The binder covers a patch of strands and connecting loops on a putative restriction endonuclease domain-containing protein from Streptomyces, where hydrophobic side chains lie among charged ones. The binder is a nanobody, and every structure and outcome here is a computer's prediction of the interface, with nothing measured at the bench.

Target sequence: MIVEVLSPGHDGTERDREPKRRAYAGAGIPVYVLIDDYDGHGTVTVLAAPRPDEAVYTDVHRVAYGIDVIIPEGPAKGFVIGEAITGPARGA

Starting nanobody: QLQLVESGGGLVQAGGSMRLSCAASGSISRYAMGWHRQAPGKQRELVAAIASRTTAYDDSVKGRFTISRDNTKNTVYLQMNSLKVEDTAVYYCARLDLREGGAAYWGQGTQVTVSS

The predicted pose of the binder on its target:
């Protein structure tokens, strides 16, 4: 499992994660989690079910901070990502 | 206090099906919910979990069990198909704790007995 955290910051060039999503899926990484607060809205994206030959993830789930998601596969299967990890929902 | 009440357990023949329900006393829509089971002499183990649109299953039940929920009824379900004698256990509904290995709330459990 790979977890990446994006915070509000000065380096906006790191925001595009499509090259990393394809690289991780191509390598067969079973779960990729993106904890993204770059724009101040706070979302958790869980990408799963990779197809390495197509370099894509086929399961993509996105929720706001403060709403629980579960790691669906791999060594951390069943681990909960929620408010204790992300903090509360961000303002609109 | 969130209260969880399981129902739907009983005696079923091997190869059969059963659906468990868990009624919650309040909203569950933003929480991770799970079904655990405890066989005689064994530790309680997570069987299936659901949070938002993500799910996770123990390998021993994958493909046979399906967790689902109806947030408008504050109810979690476990559809159990192709039941085996080794599935015999007390099944507990839980609101999962974000802390490792725990649940914030447990139901009282419902017995599932699978006979050959």

Residues are numbered sequentially along each chain, without an antibody numbering scheme. At the start, the nanobody's CDR1 meets target D68, CDR2 runs past target I70 and P72 to K77, and CDR3 reaches target V80. Each variant is built from and compared with the template, the best design so far. All mutations are in the nanobody.

What happens when A to Y at position 32, in CDR1, is paired with I to L at position 50, in CDR2?

Result: Predicted binding is greatly reduced, and the variant cannot be placed reliably on the target. In the template, A32 hydrogen-bonds through its backbone to target D68 and nestles against D68, I70 and V80, while binder I50 only grazes target I70. A tyrosine ring may be too large for that space, though either mutation could be responsible.

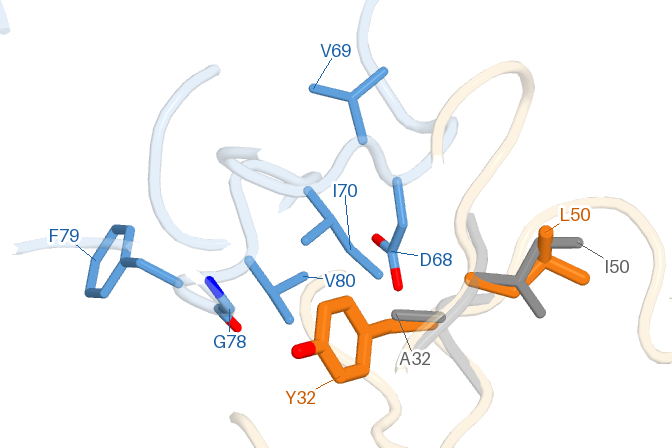
A to Y at position 32 and I to L at position 50 on the template's pose near target D68, I70 and V80, with old side chains gray, new ones orange and target residues blue. In every panel, a dashed line is a polar contact in that particular model; the text goes by what most predictions agree on, which may be fewer bonds.

How does CDR2 respond to A to L at position 49 with A to W at position 56?

Result: Predicted binding falls sharply, leaving no dependable model of the complex. Binder A49 had skimmed target I70, and binder A56 had rested on target P72 and K77. Both replacements add bulk, which could hold CDR2 away from the surface.

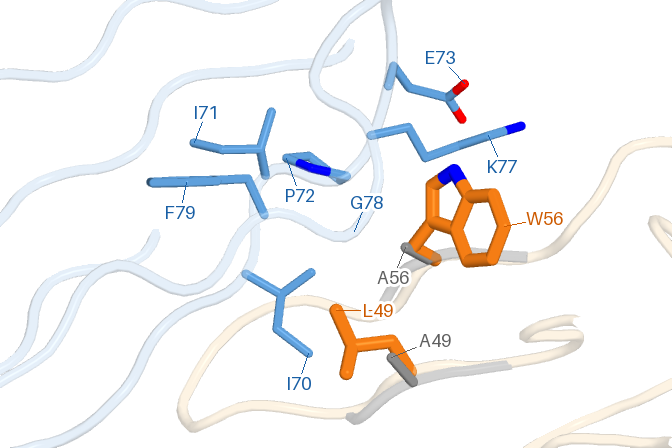
A to L at position 49 and A to W at position 56, overlaid on the template's pose beside target I70, P72 and K77.

What follows from A to E at position 32 and T to L at position 54, in CDR2?

Result: There is a large reduction in predicted binding, and the new contacts are uncertain. Template T54 lies against target H61 and I70 and hydrogen-bonds to the I70 backbone, a bond leucine's side chain cannot make. Glutamate at 32 would bring a negative charge beside target D68, a plausible source of repulsion.

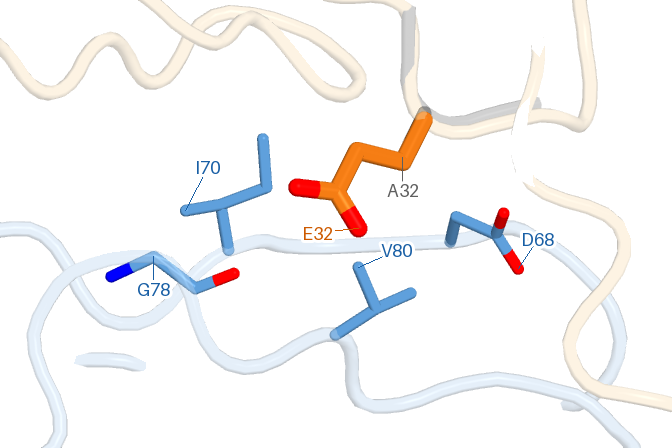
A to E at position 32, set on the template's pose near target D68, I70 and V80.

What about A to W at position 49 with Y to K at position 57, both in CDR2?

Result: Predicted binding is much reduced, with no trustworthy pose. Binder Y57 had bonded to target K77 through its backbone. Lysine could keep that bond but might repel K77, while tryptophan might crowd target I70.

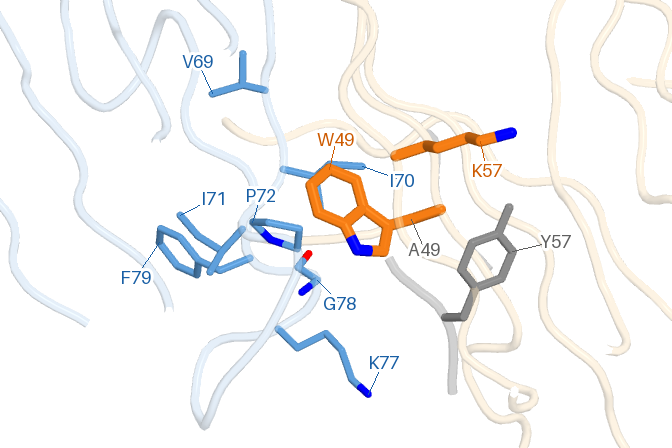
A to W at position 49 and Y to K at position 57, superimposed on the template's pose by target I70 and K77.

How does Y to W at position 57 fare alongside L to I at position 96, in CDR3?

Result: Predicted binding drops steeply, and the nanobody's placement is unresolved. Binder L96 had leaned on target V80, and isoleucine, which branches nearer the backbone, may fit differently. The old contacts do not explain so large a loss from such conservative mutations.

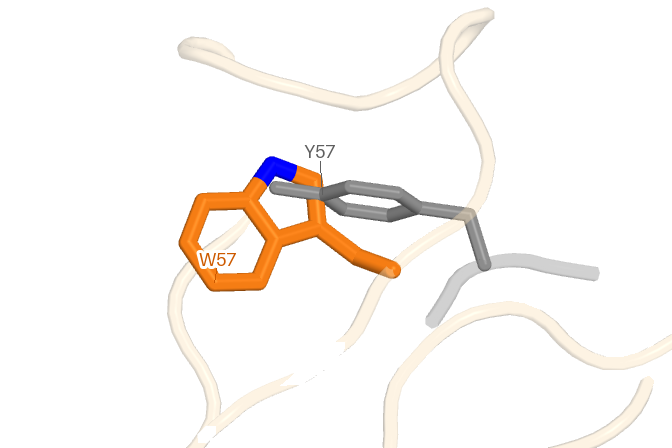
Y to W at position 57, with no target residue near enough to draw.

What do I to M at position 50 and A to N at position 51 do in CDR2?

Result: They greatly reduce predicted binding, and no convincing complex forms in the model. Template A51 sits against target D68, V69 and I70. Asparagine is larger and polar, so it may be hard to bury on this mostly hydrophobic stretch.

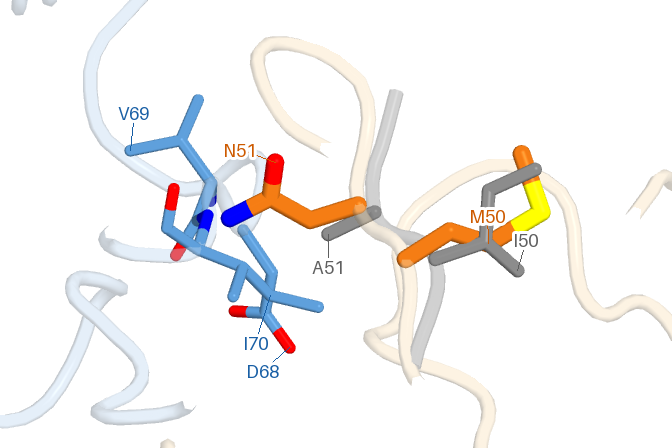
I to M at position 50 and A to N at position 51, laid on the template's pose against target D68, V69 and I70.

Suppose Y to W at position 57 comes with L to Y at position 96: what then?

Result: Predicted binding is again far lower, without a reliable pose. Tyrosine may be too bulky where leucine met target V80. Both variants at 96 so far also carry W57, however, so the two positions cannot be judged separately.

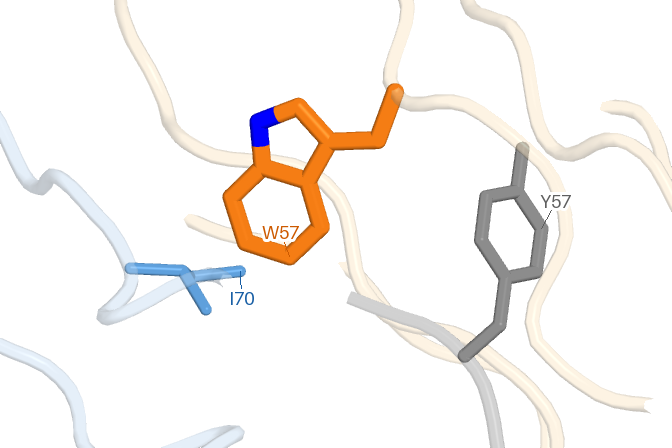
Y to W at position 57 on the template's pose, with target I70.

What is the effect of A to S at position 32 plus T to R at position 54?

Result: The pair strongly reduces predicted binding and leaves the interface undefined. Serine adds a hydroxyl near hydrophobic target I70 and V80, and arginine puts a long, charged chain where threonine met target H61 and I70. Either could be costly to bury.

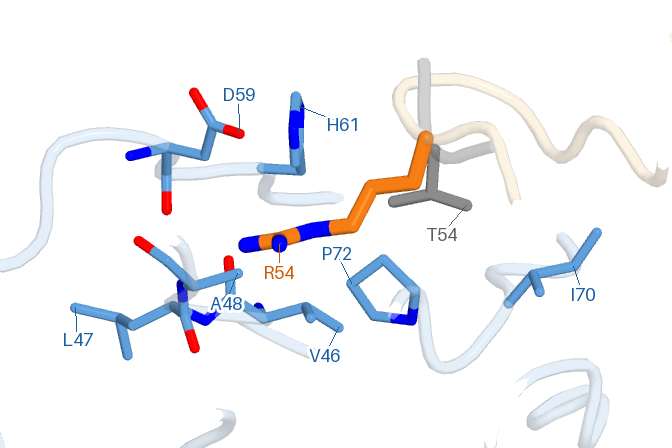
T to R at position 54, overlaid on the template's pose among target V46, H61, I70 and P72.

Where do R to G at position 53, in CDR2, and D to A at position 97, in CDR3, lead?

Result: Predicted binding is improved, and this variant becomes the template. Binder R53 only brushed target H61, whereas G53 forms a backbone hydrogen bond to it, perhaps because glycine lets the loop turn more freely. Binder D97 had no lasting contact, and A97 lightly touches target V80. Elsewhere, binder L98 gains packing against target F79, and binder A32 loses its packing with target I70. The gain belongs to the pair, since neither mutation is tested alone.

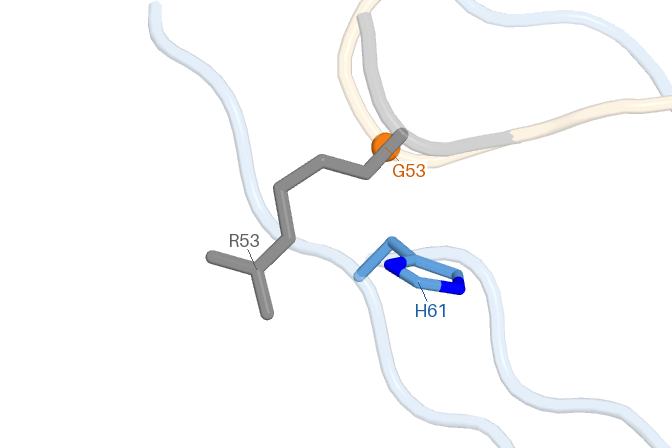
R to G at position 53, beside target H61.

How does this template take A to V at position 51 with L to V at position 96?

Result: Predicted binding is heavily reduced, and no pose is credible. Binder L96 now only skims target D68 and V80, but binder A51 lies against target V69 and I70. Valine keeps the hydrophobic character of both sites, so shape is the likelier problem.

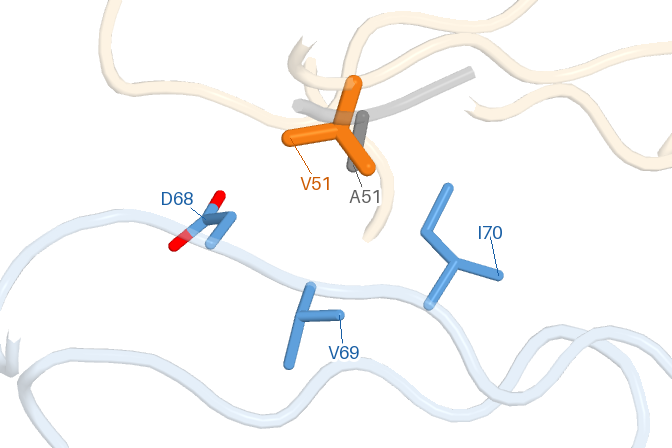
A to V at position 51, near target D68, V69 and I70.

What comes of A to I at position 32 together with A to N at position 51?

Result: A large loss of predicted binding follows, with the new arrangement in doubt. The two alanines had fitted against target D68, V69, I70 and V80. Larger side chains may prevent the close approach that the backbone bond from binder 32 to target D68 requires.

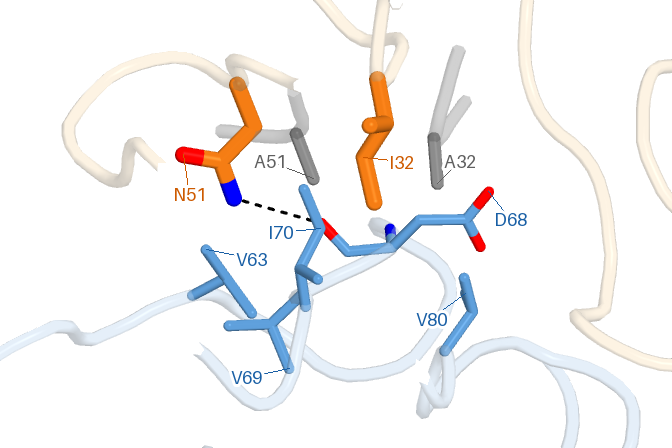
A to I at position 32 and A to N at position 51, with target D68, V69, I70 and V80.

And A to R at position 49, combined with Y to F at position 57?

Result: Predicted binding is far below the template's, and the contacts cannot be read with confidence. Arginine brings bulk and charge to a site that just reached target I70. Phenylalanine removes only a hydroxyl, which the backbone bond to target K77 does not use, so arginine seems the likelier cause.

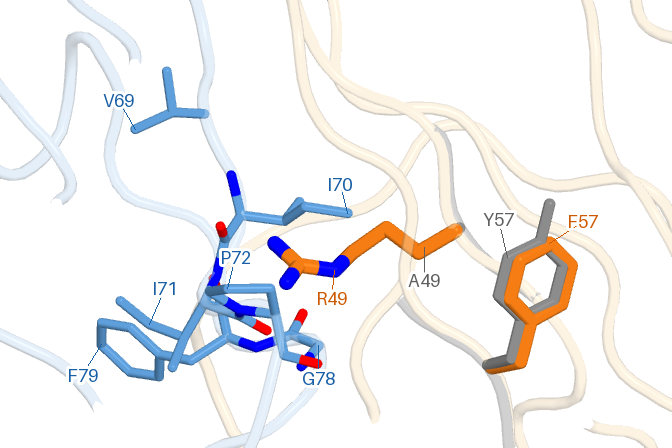
A to R at position 49 and Y to F at position 57, placed on the template's pose near target I70, P72 and F79.

How do A to N at position 56 and A to S at position 97 compare with the template?

Result: Predicted binding is reduced. Binder N56 stays against target K77 and gains a hydrogen bond to the target I71 backbone, but gives up alanine's packing with target P72. Binder S97 grazes target V80 as before. Binder A32 and L98 gain contact with target I70 and A84, respectively, yet binder T54 loses its bond to the I70 backbone and binder K62 its salt bridge to target E73. The losses apparently outweigh the gains.

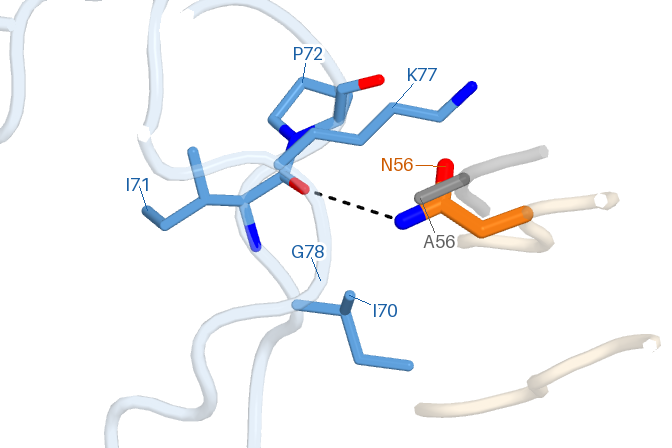
A to N at position 56, alongside target I71, P72 and K77.

What changes with A to T at position 51 and A to V at position 56?

Result: This variant has reduced predicted binding. Both new side chains keep the alanines' partners, and binder V56 also reaches target I70. However, binder T54 loses its packing with target H61 and its bond to the I70 backbone, suggesting that the extra bulk displaces the loop between the mutations.

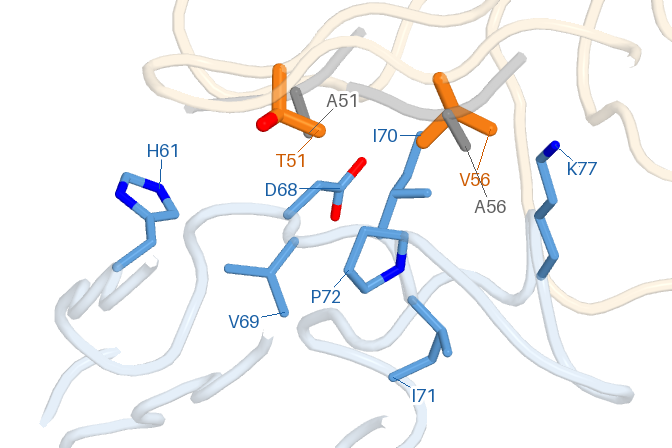
A to T at position 51 and A to V at position 56, with target H61, V69, I70, P72 and K77.

What does A to T at position 32 do when joined by L to M at position 98, in CDR3?

Result: Predicted binding is greatly reduced. Binder T32 keeps the backbone bond to target D68, adds another hydrogen bond to it and presses against target I70 and V80. Meanwhile, binder A51 loses its packing with I70, and binder M98 retains target F79 but not I85. Threonine may wedge the surfaces apart, although the contacts hardly account for the size of the drop.

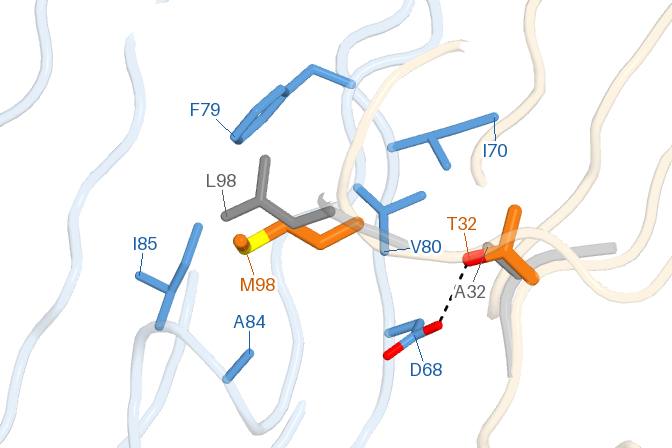
A to T at position 32 and L to M at position 98, near target D68, I70, F79 and I85.

How does T to L at position 54 play out with L to G at position 98?

Result: The mutations improve predicted binding, and both enter the template. Binder T54 had touched target H61 and bonded to the I70 backbone. L54 exchanges that bond for packing across target V46, H61, V69, I70 and P72, a largely hydrophobic patch suited to leucine. Binder G98 gives up packing with target F79 and I85 and merely brushes F79 and V80, while binder S52 gains a hydrogen bond to the target D68 backbone. L54 is a plausible source of the gain, but is never tested alone. Its earlier poor showing may reflect the accompanying E32 or the different template.

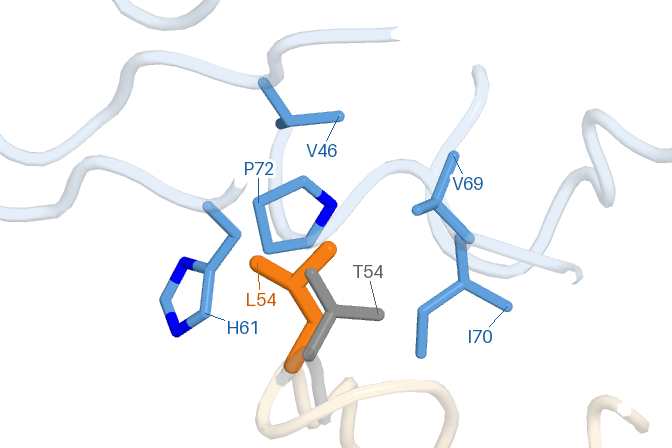
T to L at position 54, among target V46, H61, V69, I70 and P72.

This variant is the best overall, carrying G53, L54, A97 and G98. Its predicted binding is greatly improved over the start, and its interface is modelled with moderate confidence.

Final nanobody: QLQLVESGGGLVQAGGSMRLSCAASGSISRYAMGWHRQAPGKQRELVAAIASGLTAYDDSVKGRFTISRDNTKNTVYLQMNSLKVEDTAVYYCARLAGREGGAAYWGQGTQVTVSS

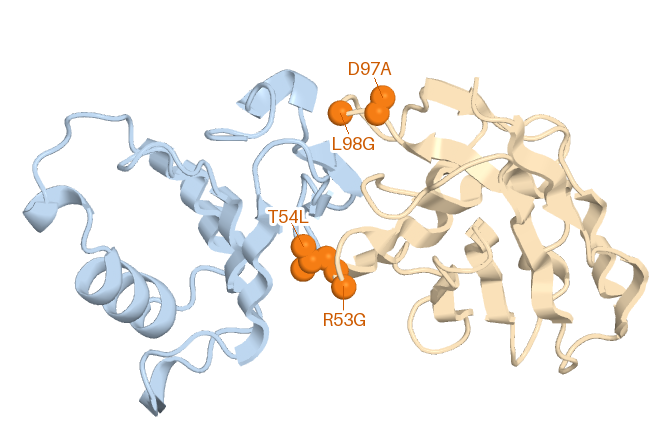
The whole final complex, with the target pale blue, the nanobody pale orange and side chains that differ from the start as orange spheres.

The predictions favor a binder that lies close along target D68 to P72. Binder R30, A32 and S52 hydrogen-bond with target D68, while alanines at 32, 51 and 56 appear to permit a tight approach. Leucine at 54 covers the hydrophobic patch beside target H61, and small residues at 53, 97 and 98 accompany the improvements. Binder Y57 holds target K77 through its backbone, and framework D59 and K62 form salt bridges with target K77 and E73, respectively.

The predictions argue against enlarging binder A32, A49, A51 or A56, even to add a hydrogen bond, and give no support for replacing I50, Y57 or L96. Because the mutations all come in pairs, these preferences are inferences: keep side chains small where the surfaces already meet, preserve the complementary charges, and place hydrophobic bulk where the target has room for it.